Designing a minibinder against UPF0235 protein DEP26_05345

The target is UPF0235 protein DEP26_05345, from the Parcubacteria group.

Target sequence: MILTLFVKPNARENAILEWVDKDTLKVSVKATPEKGKANKELIQFLSNEWNIPKSAIVITRGITAKIKQLTISNEYQKQLKQKHPS

Starting binder sequence: MSELQILKRIVRMLMNIAEAMIEYIEELEEDDDDHHHRIQELKEEVEFLKSILQRAERRMQTGGGSNLETYREMIFDAFEDLFEIFLEAAEINQ

In silico complex, binder last:
Amino acid sequence: MILTLFVKPNARENAILEWVDKDTLKVSVKATPEKGKANKELIQFLSNEWNIPKSAIVITRGITAKIKQLTISNEYQKQLKQKHPS
Amino acid sequence: MSELQILKRIVRMLMNIAEAMIEYIEELEEDDDDHHHRIQELKEEVEFLKSILQRAERRMQTGGGSNLETYREMIFDAFEDLFEIFLEAAEINQ
Repeated sequence: MILTLFVKPNARENAILEWVDKDTLKVSVKATPEKGKANKELIQFLSNEWNIPKSAIVITRGITAKIKQLTISNEYQKQLKQKHPS
Repeated sequence: MSELQILKRIVRMLMNIAEAMIEYIEELEEDDDDHHHRIQELKEEVEFLKSILQRAERRMQTGGGSNLETYREMIFDAFEDLFEIFLEAAEINQ
């Protein structure tokens, strides 16, 4: 499962701000835009939000960028579809 | 000219910039074996951003002006990310 994220750093809270469409979302993170901190916080937040292990979430594009591509392990795909309107 | 029309023009300009950046990065591949892996990654990042710009363009054509704030954010983020890739490619070229 492949997702596109528009990440907003330096936010007041970690949140899914909007599902732009079925595979694109805007997410806020509290961390500064420093490379390792924002990514680690993002993965932890989504792992908790979707109730999936951190290892199921891989940033495949845009590791140092605001626009990121995430790959989610296919075994959790149905679980994620229940979390966002299709 | 409406803001939607201006944003469409900006997207087309950014896609042209992305294409020029791919050509620049491909020239580095020919000349720099020591950085081959990283140069390939930069090329793939530009291709990804080009696909994001294409997606924004399609949304503007089908959705019209109903989501201008979303289009502004997509375009701005893509521009910032493209510029950072250019800076990294230029550093390797030194």

All structures and all effects of sequence changes here are computed predictions, not measurements.

1. The first variant is M74V/D77E, in binder helix 3. Both original residues rest against target F6, and D77 also touches target I67. The double swap reduces predicted affinity, so the starting design stays. The variant cannot be placed on the target with confidence, which leaves no new contacts to explain the result.

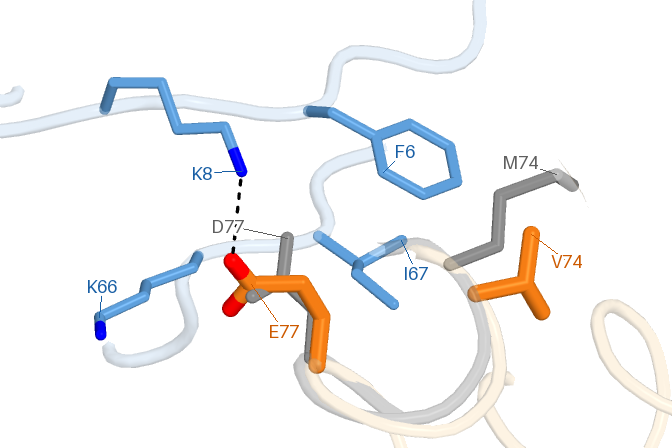
M74V/D77E near target F6, K66 and I67, with old side chains in gray, new ones in orange and target residues in blue. In every panel, a dashed line is a polar contact in that particular model; a bond that most other predictions lack is treated as absent in the text.

2. R55L/R59L changes two arginines in helix 2. R55 hydrogen-bonds to target T4 and T24, and R59 forms a salt bridge with target D21. Predicted call: greatly reduces binding. No reliable bound arrangement emerges. Leucine side chains can form neither hydrogen bonds nor salt bridges, so this polar patch probably loses its partners.

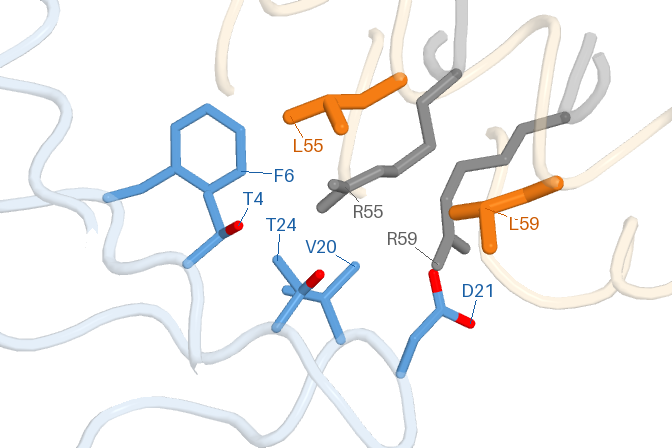
R55L/R59L near target T4, V20, D21 and T24.

3. F48L/I52A shrinks two hydrophobic residues in helix 2. F48 lies against target R61, I67, K68 and Q69, and I52 against target I67. For predicted binding, the pair is very harmful. The binder's placement becomes uncertain, possibly because too little nonpolar surface remains to cover target I67.

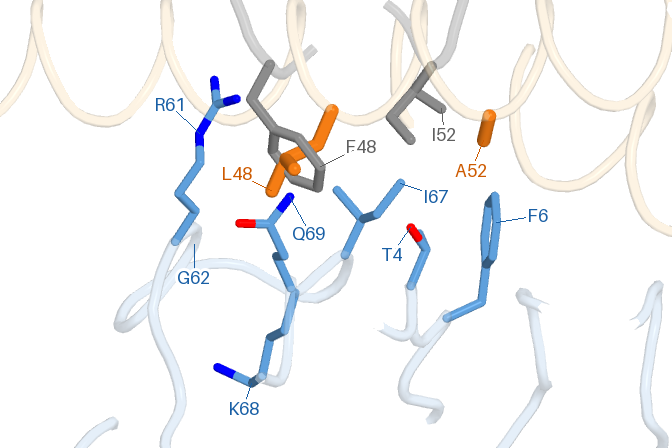
F48L/I52A near target R61, I67, K68 and Q69.

4. E73F replaces a helix 3 glutamate that forms a salt bridge with target K26. Given this swap, the binder is expected to bind far better, and it is carried forward. F73 packs against target F6, V20 and K26, suggesting that this patch rewards nonpolar coverage more than charge pairing. Elsewhere, binder T70 gains a hydrogen bond to target E18, while target K66 gains a salt bridge from binder D77 and packing from binder D81.

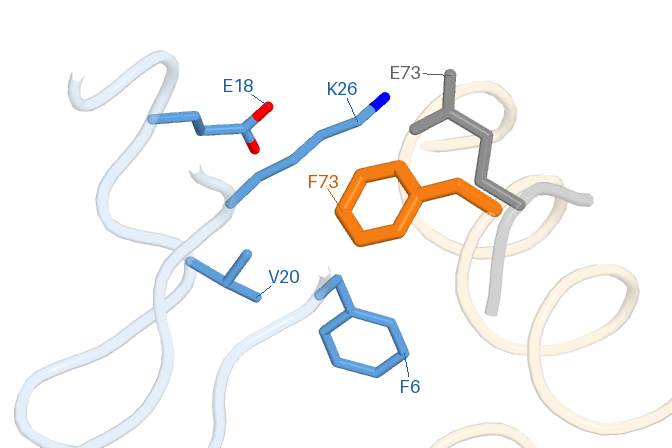
E73F among target F6, E18, V20 and K26.

5. E44G/T70R changes both contacting helices. E44 pairs with target R61, and T70 hydrogen-bonds to target E18. The combination is unfavorable for predicted binding and is dropped. G44 only grazes target R61, while R70 forms a salt bridge with target E18, packs against target V20 and hydrogen-bonds to its backbone. This variant alone cannot show which swap carries the cost.

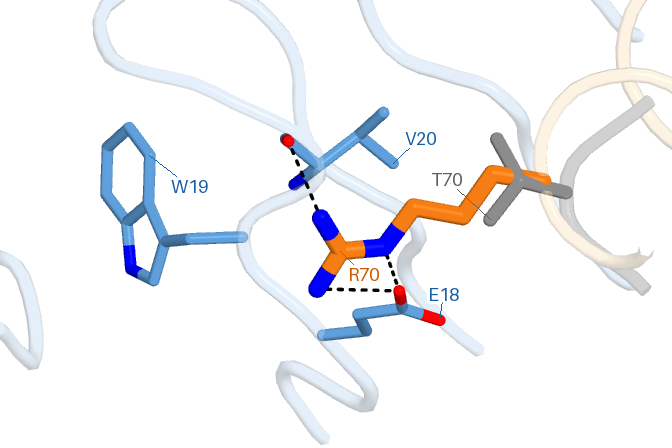
T70R beside target E18, W19 and V20.

6. In R55K/E88R, the original R55 hydrogen-bonds to target T4 and T24, while E88, in helix 3, has no consistent partner on the target. Modelled outcome: stabilizes the complex, and both swaps are kept. K55 forms salt bridges with target D21 and D23, and binder R59 trades its bridge to D21 for packing against target V20. R88 only brushes target T64. Lysine's fit to the two aspartates is a plausible explanation, though neither swap is tested alone.

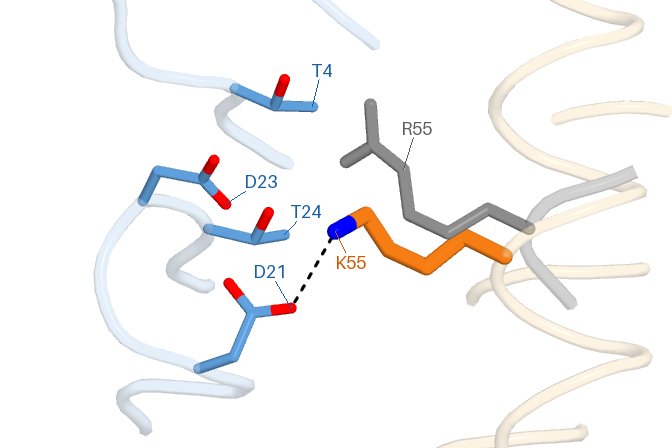
R55K near target T4, D21, D23 and T24.

7. K55Y/D77N replaces two charged residues. K55 pairs with target D21 and D23, while D77 pairs with target K66 and packs against it, F6 and I67. These swaps sharply reduce predicted affinity. Y55 makes a hydrogen bond to target D21, and N77 still touches target F6 and I67. Both positions lose their salt bridges, which likely accounts for the drop.

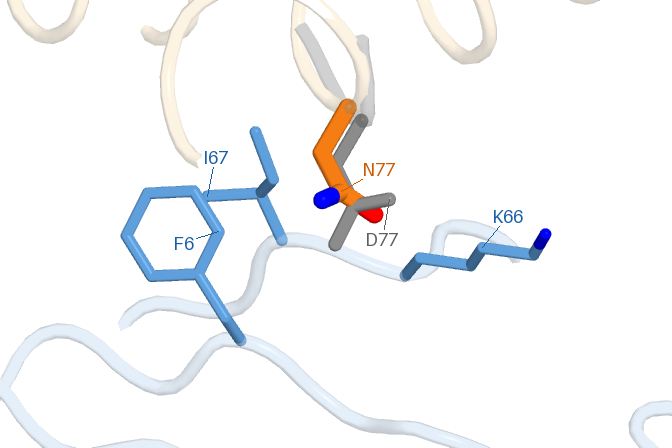
D77N near target F6, K66 and I67.

8. T70R is tried alone. In the best design so far, T70 hydrogen-bonds to target E18 and touches target V20. Predicted call: strongly reduces binding. R70 makes a salt bridge with target E18 and a hydrogen bond to the V20 backbone, which do not explain a loss. Binder R59, however, leaves target V20 for D21, so the long arginine may be disturbing its neighbors.

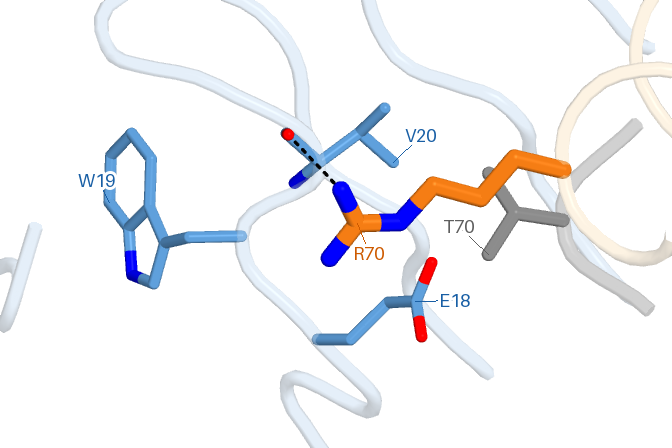
T70R with target E18, W19 and V20.

9. I52V trims one carbon from a helix 2 residue that sits against target F6 and I67. For predicted binding, the swap is beneficial, and it joins the best design so far. V52 keeps both contacts, and binder F48 now also reaches target T4. The slightly smaller side chain may let the helix settle more comfortably while still covering the hydrophobic surface.

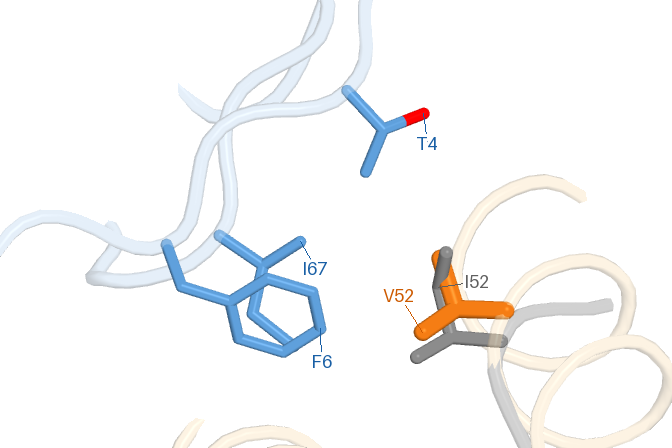
I52V near target T4, F6 and I67.

10. T70R is now tried with V52 in place. T70 touches target E18 and V20 and hydrogen-bonds to E18. Given arginine here, the binder is expected to bind far worse. R70 makes the same contacts as before, but binder F48 loses target T4, V52 loses target F6, and R59 loses a hydrogen bond to the backbone of target V20. The local gains seem to cost fit along helix 2.

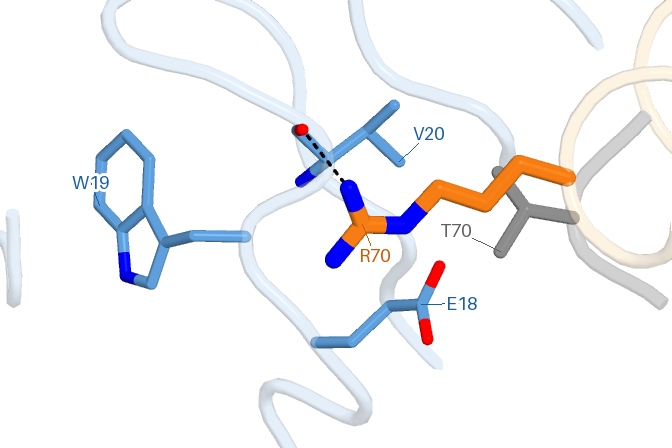
T70R next to target E18, W19 and V20.

11. E45N/M74Y alters one residue in each contacting helix. E45 lies against target R61 and hydrogen-bonds to the backbone of target G62, and M74 touches target F6. The pair is very unfavorable for predicted binding. N45 keeps the backbone bond but loses R61, and Y74 still meets F6. Binder F48, V52 and R59 each lose some packing, perhaps because the bulky ring shifts the binder, although either swap could contribute.

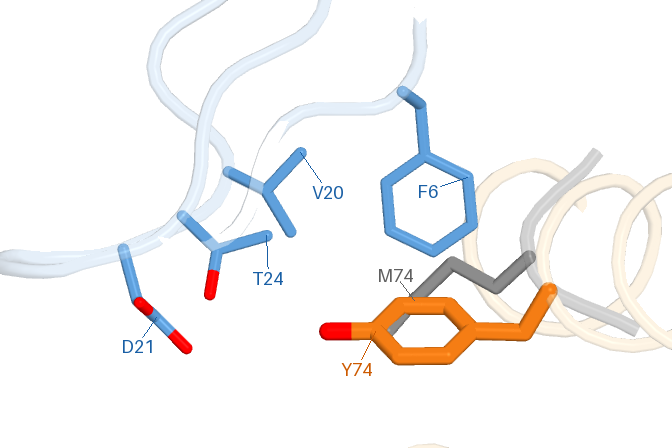
M74Y near target F6, V20, D21 and T24.

12. F73L/M74F moves the aromatic ring one position along helix 3. F73 covers target F6, E18, V20 and K26, and M74 touches F6. Modelled outcome: greatly destabilizes the complex. L73 barely reaches target K26, and F74 contacts only target F6. A ring at 74 apparently cannot cover the patch vacated at 73.

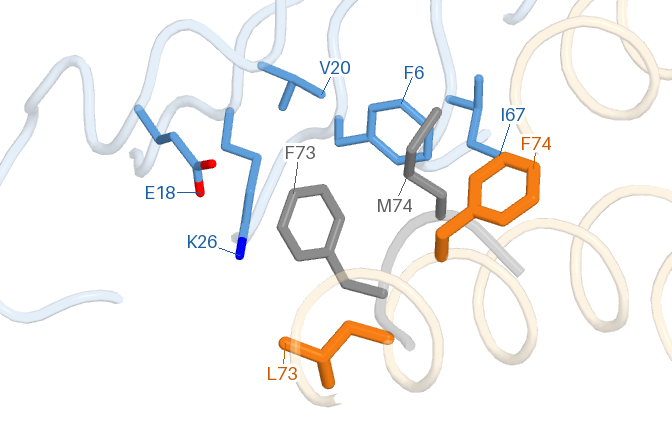
F73L/M74F among target F6, E18, V20 and K26.

13. F48L is tried alone, replacing the ring that spans target T4, R61, I67, K68 and Q69. The swap reduces predicted affinity. L48 retains target R61, I67 and Q69 but loses T4 and K68. Leucine is hydrophobic too, so the breadth of the ring is probably what matters across these strands.

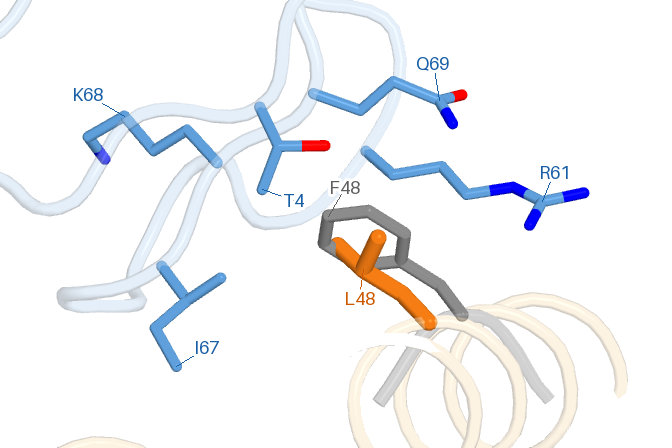
F48L near target T4, R61, I67, K68 and Q69.

14. E44G/E80D changes two glutamates. E44 packs against target R61 and forms a salt bridge with it, and E80 pairs with target K66. Predicted call: enhances binding, so both swaps are carried forward. G44 has little contact with R61, while D80 keeps the bridge to K66 and adds packing against it. The shorter acid may hold that lysine more snugly. The bridge from position 44 looks dispensable, but the gain cannot be assigned to either swap.

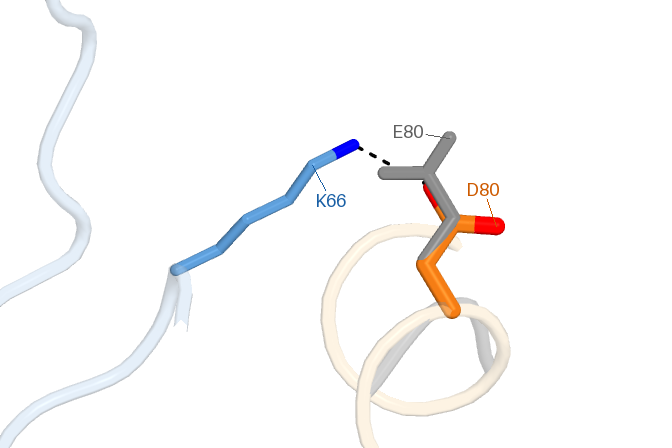
E80D beside target K66.

15. M74L replaces a methionine that now touches both target F6 and V20. For predicted binding, the swap is very harmful. L74 keeps only F6. Binder F73 also loses target K26, D77 loses target F6, and R59 loses its bond to the backbone of target V20. Methionine's flexible, unbranched chain probably fits a space that branched leucine cannot fill without disturbing nearby residues.

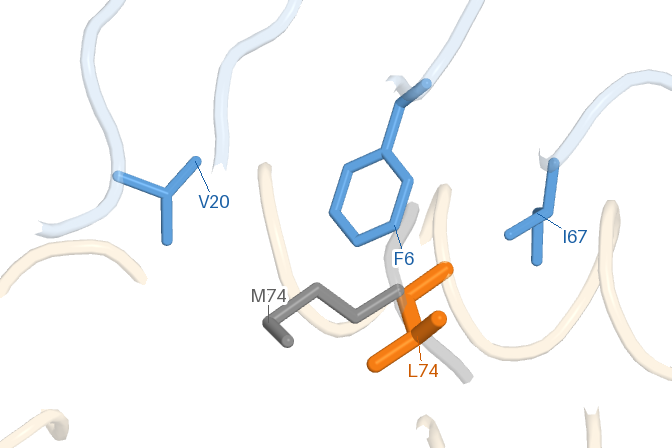
M74L near target F6, V20 and I67.

16. E45K/M74Q reverses a charge and makes a nonpolar residue polar. E45 contacts target R61 and the G62 backbone, and M74 contacts target F6 and V20. Given both swaps, the binder is expected to bind far worse. K45 only skims target T64, and Q74 keeps F6 but loses V20. Repulsion from target R61 and an amide on a hydrophobic surface are both plausible costs.

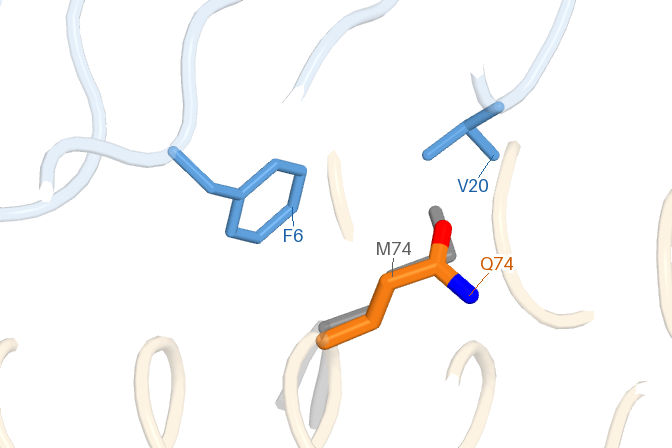
M74Q beside target F6 and V20.

17. D77E/R88D changes two helix 3 residues. D77 packs against target F6, K66 and I67 and forms a salt bridge with K66, while R88 has marginal contact with target T64. The pair is strongly unfavorable for predicted binding. E77 keeps F6 and I67 but loses K66, and D88 finds no lasting partner. Binder D80 and D81 also lose contacts with target K66, suggesting that length matters at 77 as well as charge, though R88D may contribute.

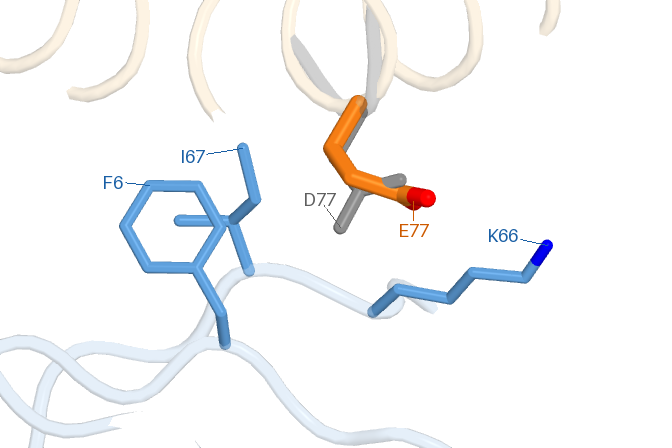
D77E near target F6, K66 and I67.

18. E45D/F73S shortens two side chains. E45 touches target R61 and bonds to the G62 backbone, and F73 lies across target F6, E18, V20 and K26. Modelled outcome: greatly destabilizes the complex. D45 gains a salt bridge with R61 but loses the backbone bond, and S73 hydrogen-bonds to target K8. Further bridges form from binder E41 to target R61 and from binder D77 to target K8. These polar gains apparently cannot replace the lost ring packing and backbone bond.

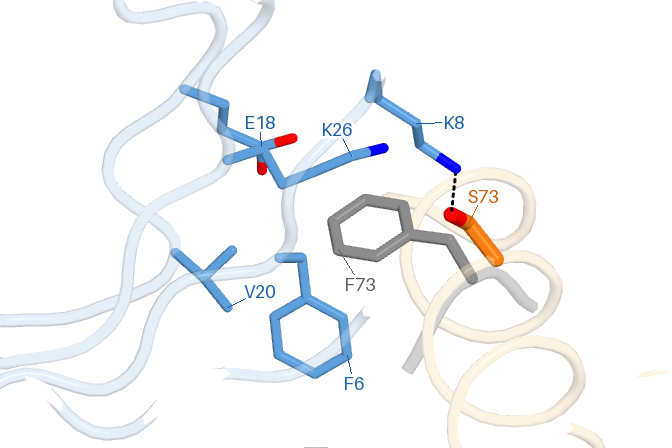
F73S among target F6, K8, E18, V20 and K26.

19. D77F puts a ring in place of the aspartate that touches target F6, K66 and I67 and pairs with K66. The swap reduces predicted affinity and is not kept. F77 retains that packing and adds target V7, but the salt bridge disappears and binder D80 no longer packs against K66. The extra nonpolar contact may only partly offset the lost charge pair.

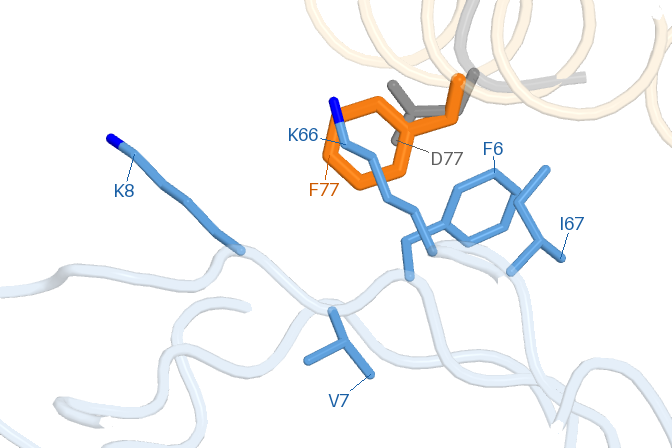
D77F near target F6, V7, K66 and I67.

The best design overall is variant 14, which carries E44G/I52V/R55K/E73F/E80D/E88R. It is predicted to bind far better than the starting design, and its interface is modelled with confidence.

Final binder sequence: MSELQILKRIVRMLMNIAEAMIEYIEELEEDDDDHHHRIQELKGEVEFLKSVLQKAERRMQTGGGSNLETYRFMIFDAFDDLFEIFLRAAEINQ

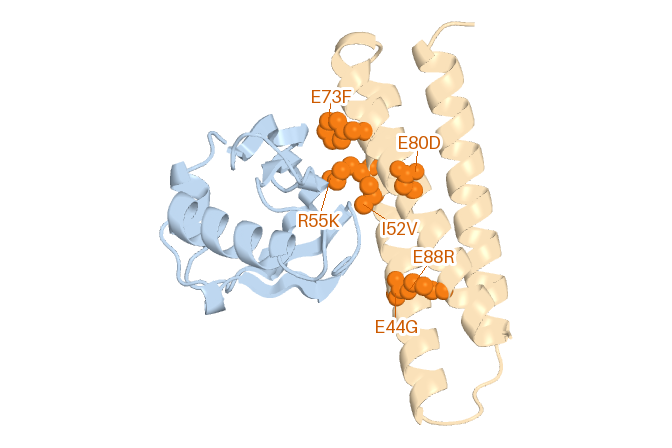
The whole final complex, with the target in pale blue, the binder in pale orange and side chains that differ from the start as orange spheres.

The predictions favor a binder that covers target F6, V20 and I67 with closely fitted hydrophobic side chains. On binder helix 3, that means phenylalanine at 73, the source of the one large gain, and flexible methionine at 74. On helix 2, it means a broad phenylalanine at 48 and a compact valine at 52, with the unvaried L49 also resting against target I67.

Around this core, the predictions favor polar residues of the right charge and reach. Binder aspartates at 77, 80 and 81 gather around target K66, with D81 bonding to the backbone of K66 and I67. Lysine at 55 pairs with target D21 and D23, and glutamate at 45 meets target R61 and the G62 backbone. Arginine at 59 bonds to the backbone of target V20, and a small threonine at 70 bonds to target E18. Support for most of these choices comes from paired swaps or contacts alone. Binder positions 44 and 88 end up with little contact.

The clearest swaps to avoid, each predicted to weaken binding on its own, are arginine at 70, leucine at 48 or 74, and phenylalanine at 77. Every paired swap that removes the ring at 73, replaces M74, D77 or E45, or takes away the positive charge at 55 also fares worse. Added salt bridges are no guarantee of a predicted gain, especially when the core packing suffers.